Fitting a nanobody to a TusA family sulfurtransferase

The starting design is a 118-residue nanobody that sits across the beta strands and N-terminal tail of its target, a TusA family sulfurtransferase from Paracoccaceae. Every structure and change in binding described here is a computer prediction, with nothing measured at the bench.

The target sequence: MLYDHHLDVKGALCPIPVIKAKKVLAKMSNGQRLLVETSDPVAQLDIPHMCQQFGFTLLEVEEVGGGHTFLVQK

The starting nanobody: QVQLVQSGGGLVQAGGSLRLSCAASVRVTDFFVVGWYRQAPGKQRELVADILKRGSTNYADSGKGRFTISRDNAKNTVYLQMNRLKPEDTAVYYCHALKLGEGPENAWGQGTQVTVSS

Predicted structure:
């Protein structure tokens, strides 16, 4: 699989997407990938900031139906 | 639904080269991620290489420096160029693509055998 974990947080508002993404990432092994699906416009700021703050790699972002889907590597 | 059709495998002597092809039923630039996995007998399937939508590439250590992933947008095809092949590269190779829509859509190619003889 091109991702190891999947988190669907469409419908959730700030700060829920980042809180849940951080919880999943904390349990992952280094090098594993998390696919995060979001609909909150704030996530396009919050997820990249989380990656920068914690040293995760934001591999890719795509806009999907007004939201954003992220591929994050621990 | 995305369909992936593979070609280009076969038998080759150690030190040789092969190019694997993966033809897609949609634009390859529509994939969020597309790449190659391989599975040797008795081993777990492992990532070999992938290419992200914006074009950056990632390689597993086992093939780094010998393998190159690329895409041809006009032909809707993803390639894995494998050089300086070793017997340890013997495996079934699968292309795998992730396309986004209402949810993640994963597609797998049918697999192609690569056999490297010493």
């Amino acid at each position: 699989m091109l991702y190891d974990h999947h988190l669907d947080v469409k419908g959730a508002l700030c700060p829920i997407p980042v809180i849940k993404a951080k919880k999943v990432l904390a349990k992952m092994s280094n090098g594993q990938r998390l696919l995060v699906e979001t609909s909150d416009p704030v996530a396009q700021l919050d997820i990249p900031h989380m990656c920068q703050q914690f040293g995760f790699t934001l591999l890719e972002v795509e806009e999907v139906g007004g939201g954003h889907t992220f591929l994050v590597q621990k | 639904q995305v369909q992936l059709v593979q070609s280009g495998g076969g038998l080759v002597q150690a030190g040789g080269s092969l190019r694997l092809s993966c033809a897609a039923s949609v634009r390859v630039t529509d994939f969020f991620v597309v790449g190659w996995y391989r599975q040797a007998p008795g081993k777990q399937r492992e990532l070999v290489a992938d290419i992200l939508k914006r074009g950056s590439t990632n390689y597993a250590d086992s093939g780094k420096g010998r393998f190159t992933i690329s895409r041809d947008n006009a032909k809707n095809t993803v390639y894995l160029q494998m050089n300086r092949l070793k017997p340890e590269d013997t495996a079934v190779y699968y292309c795998h693509a992730l396309k986004l829509g209402e949810g993640p859509e994963n597609a797998w190619g049918q697999g192609t055998q690569v056999t490297v003889s010493s």

Numbering is sequential along each chain and follows no antibody scheme. The nanobody's F32, in CDR1, lies against target L35, E60, V61, E62, T69, F70 and L71. In CDR2, D50, K53 and R54 form salt bridges with target R33, E62 and E60, respectively. Framework residue Y37 hydrogen bonds to the backbone of target M1 and L2, while CDR3 stretches from that tail across the strands. Each round mutates the best design so far, called the baseline.

What happens with F32D in CDR1, plus K53H and R54H in CDR2? Predicted affinity falls steeply, and the nanobody can no longer be placed reliably. A small, charged aspartate replaces the ring that covered target L35 and L71, while mostly neutral histidines replace the positive partners of target E60 and E62. Either loss could be costly, and this round cannot separate them.

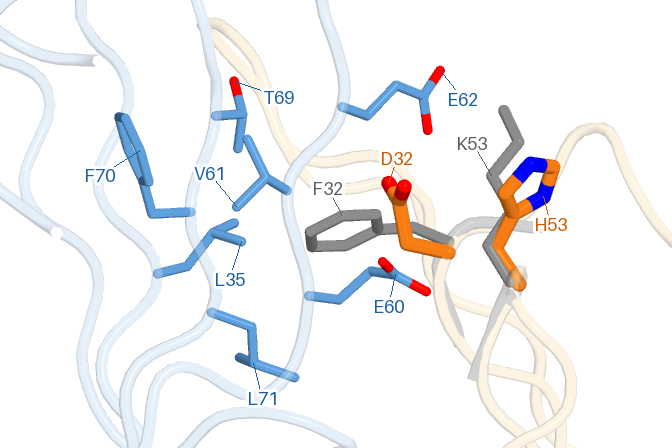
F32D and K53H overlaid on the earlier pose near target L35, E60, E62 and L71, with old side chains gray, new ones orange and target residues blue. In every panel, a dashed line is a polar contact in that particular model; the text goes by what most predictions agree on, which may be fewer bonds.

How about L52P in CDR2 with P104W in CDR3? This is a far poorer predicted binder, with no dependable pose. In the baseline, L52 rests on target L59 and E60, and P104 on target H6 and L35. Proline may distort the CDR2 backbone, or tryptophan may be too bulky for its spot.

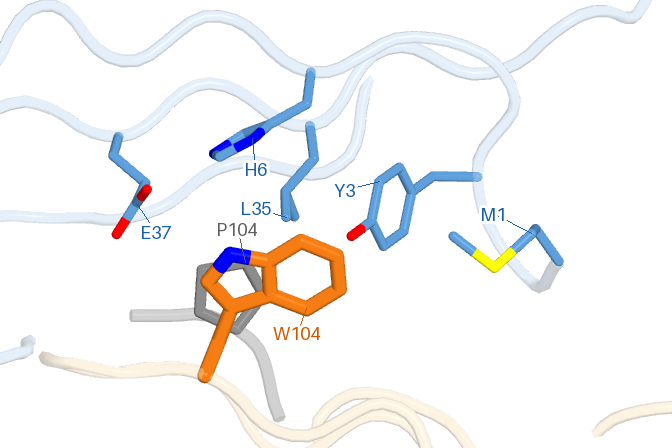
P104W laid onto the earlier pose, with target M1, Y3, H6, L35 and E37.

What do L52A and the CDR3 mutation G103L do together? They are expected to hurt badly, and the placement becomes uncertain. Alanine lacks most of the side chain that leucine laid against target L59 and E60. The nanobody's G103 only grazes target E37, but its flexibility may matter to the shape of the loop.

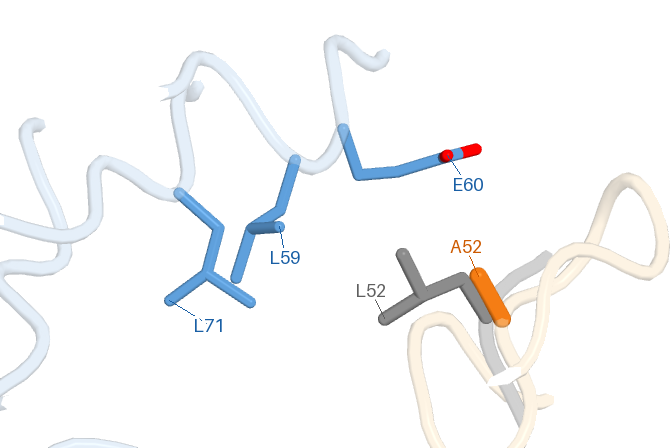
L52A beside target L59, E60 and L71.

Does N106V, in CDR3, matter on its own? Predicted affinity is essentially unchanged, so the baseline stays. The asparagine touches target M1 and hydrogen bonds to Y3, whereas valine makes no lasting contact. That hydrogen bond seems to be worth little, perhaps because water can satisfy the same groups.

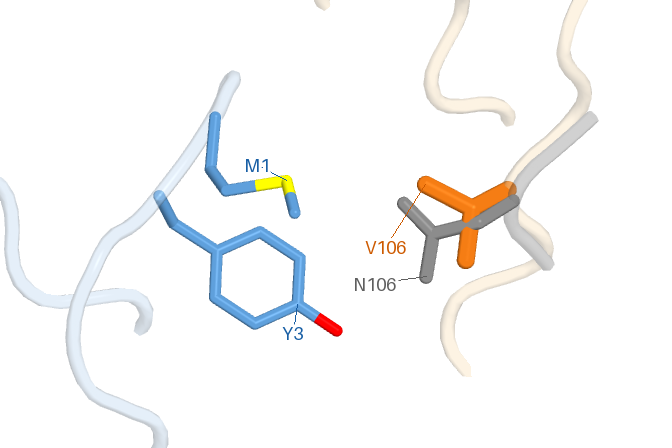
N106V with target M1 and Y3.

What if N106W is paired with V33Y in CDR1? The result is a much poorer predicted binder whose position cannot be trusted. The original V33 and N106 lie against target L2 and M1, respectively. Large aromatic rings may crowd this tail, though either mutation could be responsible.

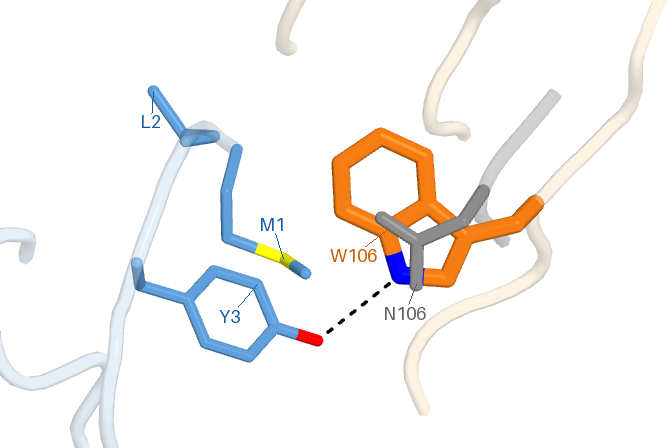
N106W with target M1, L2 and Y3.

How does P104I fare alone in CDR3? Predicted affinity rises, and this becomes the baseline. Isoleucine keeps proline's contacts with target H6 and L35 and also reaches E37, suggesting that a branched, nonpolar side chain covers these strands more fully. The hydrogen bond from N106 to target Y3 disappears, another sign that it is dispensable.

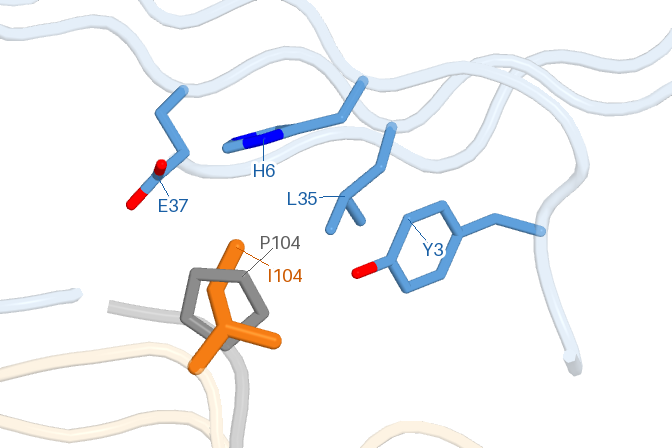
P104I among target Y3, H6, L35 and E37.

With I104 in place, what comes of L52F and N106V? The pair makes a better predicted binder, and both are kept. F52 lies on target L59 and E60 as leucine did, while V106 gives up the contact with target M1. Elsewhere, F32 draws away from target T69 and F70, and K53 stops packing against target E60. Since N106V was neutral earlier, the broader face of phenylalanine is the likelier contributor, but the contacts show no obvious gain.

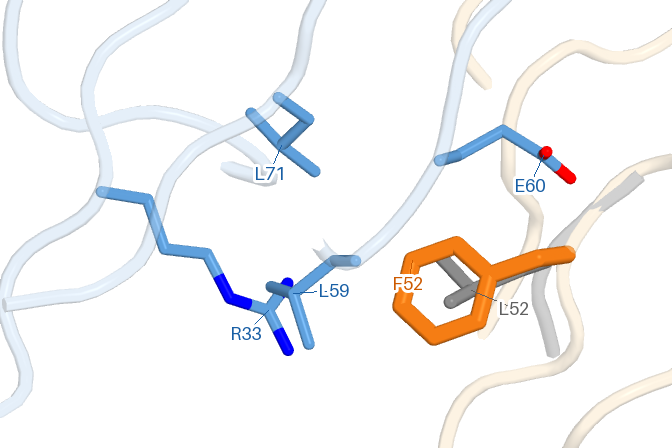
L52F with target R33, L59, E60 and L71.

What about reverting with F52L while adding N58T, also in CDR2? Predicted affinity falls, and neither is adopted. Leucine still meets target L59 and E60, and K53 regains its packing on target E60. Threonine, like asparagine, only brushes target R33. The result fits a preference for phenylalanine at 52, although N58T may share the blame.

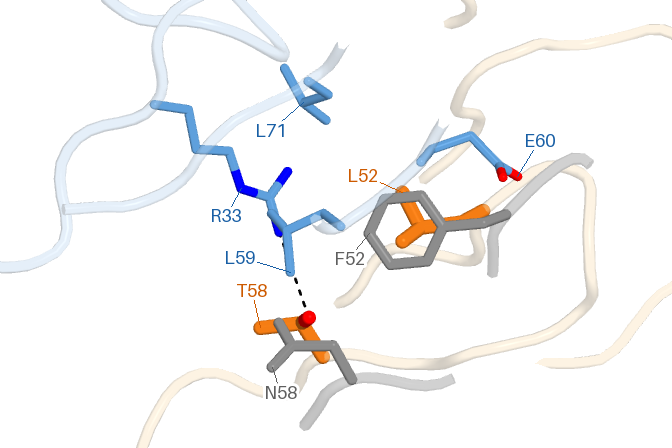
F52L and N58T near target R33, L59, E60 and L71.

How does CDR3 respond to L98Y and L100Y? Together they are expected to hurt severely, leaving no reliable pose. The baseline's L98 nestles against target Y3 and L35, and its L100 against target E62, V64 and T69. Tyrosine is longer, flatter and tipped with a hydroxyl, so it may fit poorly at one or both sites.

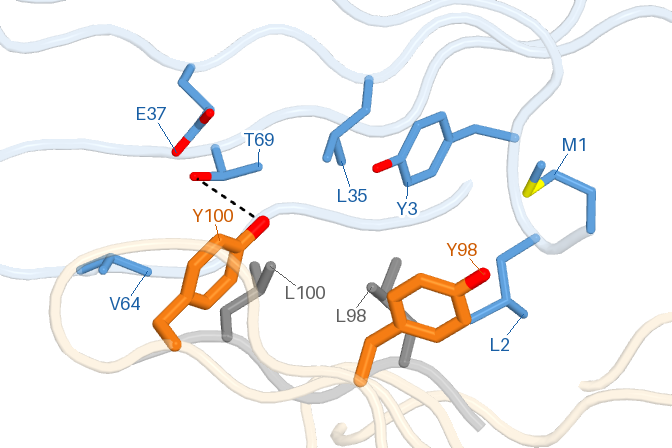
L98Y and L100Y with target residues including Y3, L35, V64 and T69.

What is the effect of N58W in CDR2 with E102S in CDR3? This is a better predicted binder and the new baseline. Tryptophan keeps a glancing contact with target R33 and just reaches Q73, while neither glutamate nor serine at 102 steadily engages the target. Removing a negative charge might suit this glutamate-rich surface, but the contacts are too slight to explain the gain.

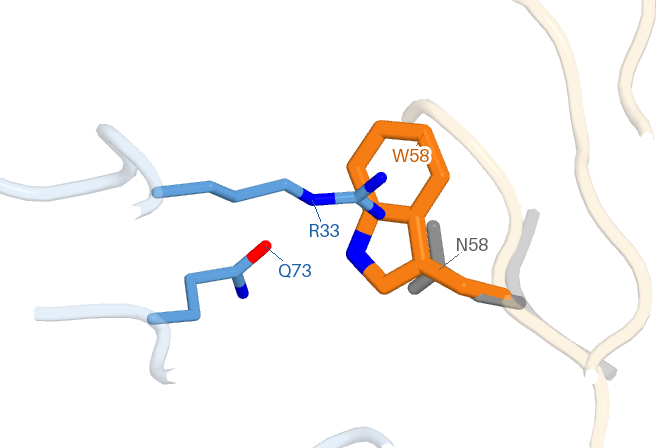
N58W beside target R33 and Q73.

And F32Y in CDR1, together with S56D in CDR2? Predicted affinity drops sharply, and no convincing pose emerges. Tyrosine adds a hydroxyl to a ring surrounded by target L35, E60, V61, E62 and L71, where there may be no room for it. The nanobody's S56 only skims target L59, but aspartate would bring a negative charge toward an acidic strand. Either could account for the drop.

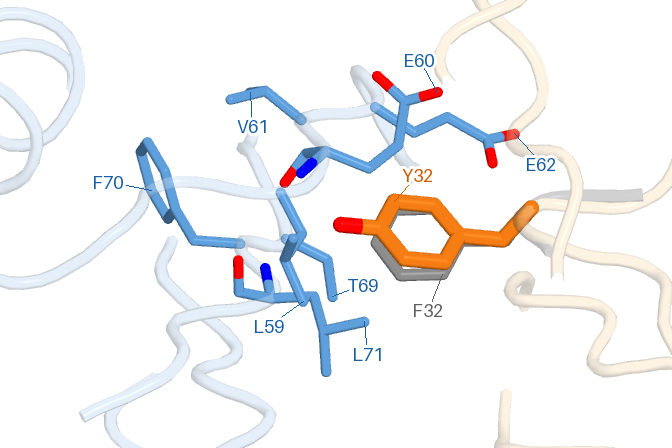
F32Y superimposed on the earlier pose, with target residues including E60, V61, E62 and L71.

What follows from V28I and F32L in CDR1, combined with F52L? The variant is a far poorer predicted binder. Of the broad target patch under F32, leucine retains only E60. Position 52 loses target L71, which phenylalanine reaches in this baseline, and K53 no longer packs against target E62. Position 28 stays off the interface. The shrunken footprint at 32 looks like the main cost, though it is not tested alone.

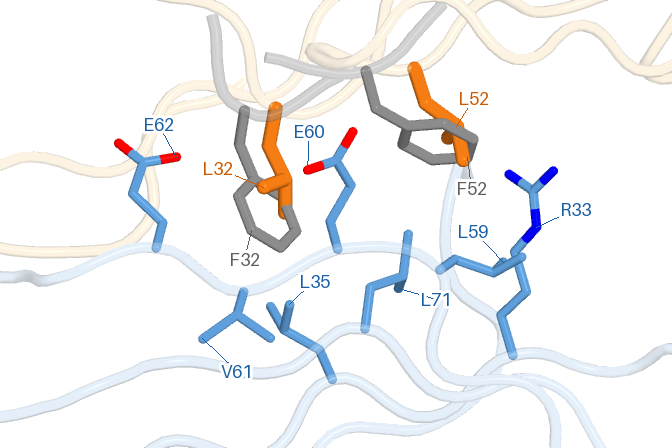
F32L and F52L with target residues including L35, L59, E60, E62 and L71.

Where do F31L and V34I in CDR1, plus S56T in CDR2, lead? They are expected to help, and all three join the baseline. Position 31 has no stable target contact before or after, position 34 loses a faint touch on target L2, and threonine skims target L59 as serine did. However, the unchanged R54 gains a hydrogen bond to the backbone of target L59. The mutations may act indirectly, by adjusting how the loops sit.

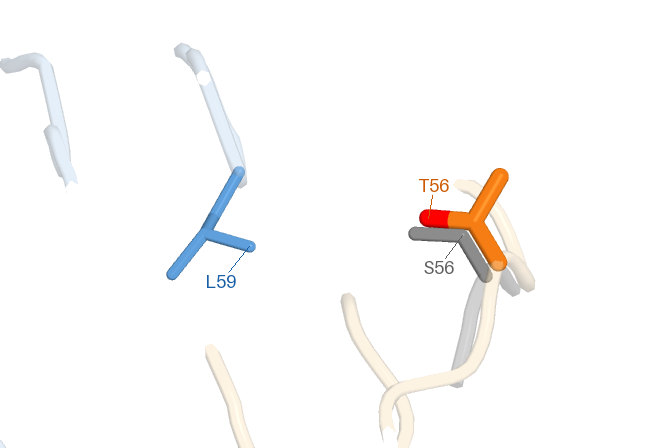
S56T next to target L59.

What does G101V do in CDR3? Predicted affinity falls, so glycine stays. Both residues make only marginal contact with target V64, which leaves the loss unexplained by contacts. Glycine can adopt backbone angles that are difficult for valine, and the loop may need that freedom.

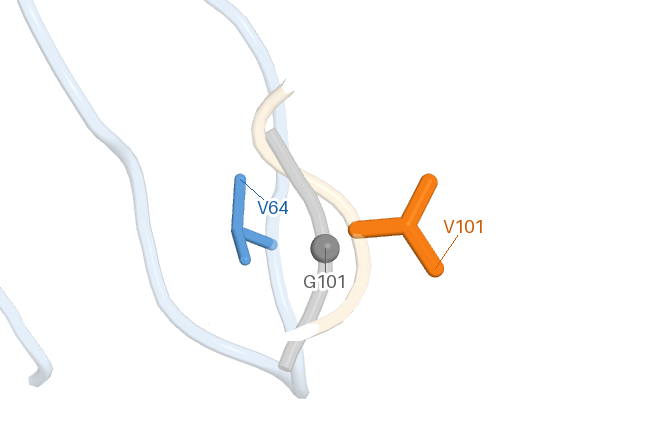
G101V next to target V64.

How do F52M and the CDR3 mutations A97M and L100H play out? They yield a much poorer predicted binder, despite new contacts. M52 adds target L71 to L59 and E60, and M97 grazes target L2 as alanine did. H100 stays on target V64 and T69, leaves E62, and hydrogen bonds to E37 and T69. Elsewhere, F32 picks up target T69 and D50 picks up target L2, but R54 loses its bond to the target's L59 backbone. The new hydrogen bonds may not repay the cost of taking histidine out of water, or the methionines may unsettle the loops.

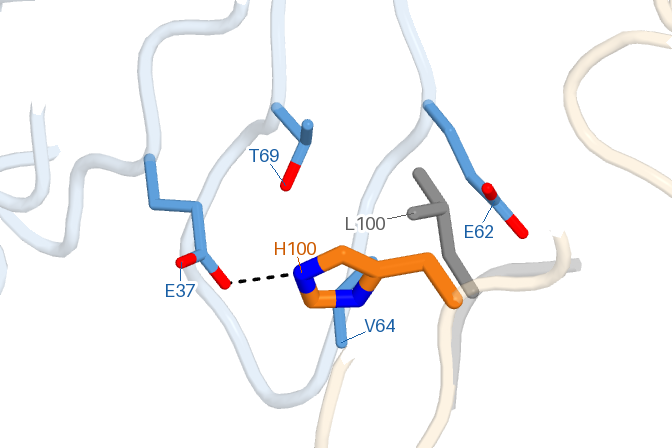
L100H among target E37, E62, V64 and T69.

What about F52W by itself? Predicted affinity plunges, and the pose becomes unreliable. Phenylalanine sits on target L59 and E60, right beside the nanobody's salt-bridging K53 and R54. Tryptophan's double ring probably exceeds the space available, so being aromatic is not enough here.

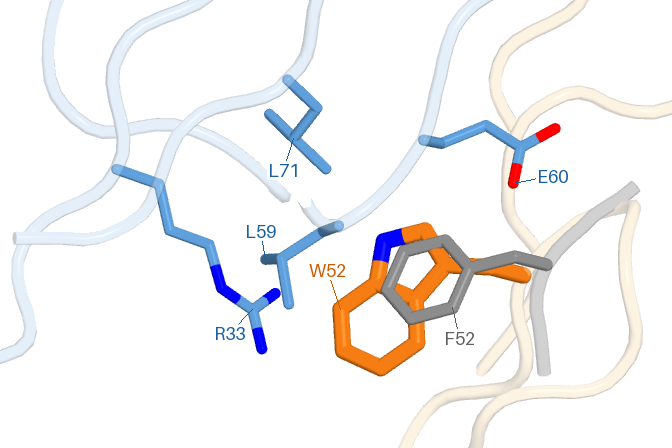
F52W with target R33, L59, E60 and L71.

The best design overall carries F31L, V34I, L52F, S56T, N58W, E102S, P104I and N106V. It is a far better predicted binder than the starting nanobody, with a confidently modelled interface. In that complex, I104 also reaches target Y3, V106 settles against target L2, and framework L47 meets target R33.

Its sequence: QVQLVQSGGGLVQAGGSLRLSCAASVRVTDLFVIGWYRQAPGKQRELVADIFKRGTTWYADSGKGRFTISRDNAKNTVYLQMNRLKPEDTAVYYCHALKLGSGIEVAWGQGTQVTVSS

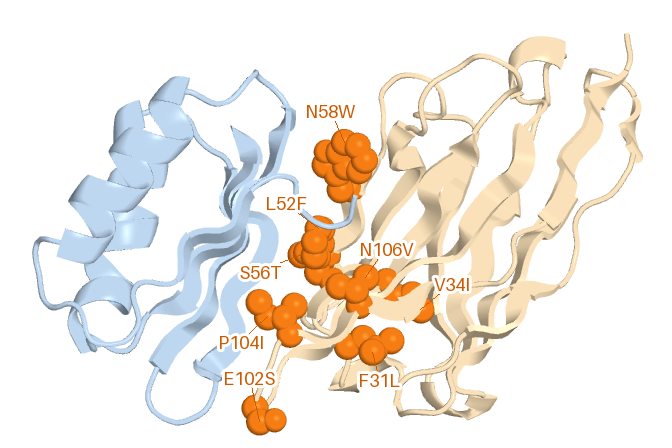
The whole final complex, with the target pale blue, the nanobody pale orange and side chains that differ from the start as orange spheres.

So what does this target want from a binder? The predictions favor closely fitted nonpolar side chains across its strands: phenylalanine at nanobody position 32 over target L35, V61 and L71, phenylalanine at 52 against target L59 and E60, and isoleucine at 104 over target H6, L35 and E37. Leucines at 98 and 100 complete that surface. Around it, the best design keeps K53 and R54 opposite the target's glutamates, D50 opposite target R33, and Y37 on the backbone of the tail, although D50 and Y37 are never varied.

The clearest things to avoid, by these predictions, are tryptophan at 52 and valine in place of G101, each tested alone. Evidence from combined mutations also argues against replacing F32, shrinking residue 52, removing the positive charges of CDR2, or putting large aromatics at 33, 98, 100, 104 or 106. Extra bulk appears welcome at the rim, as with W58, but within the interface the predictions favor a good fit over sheer size or added contacts.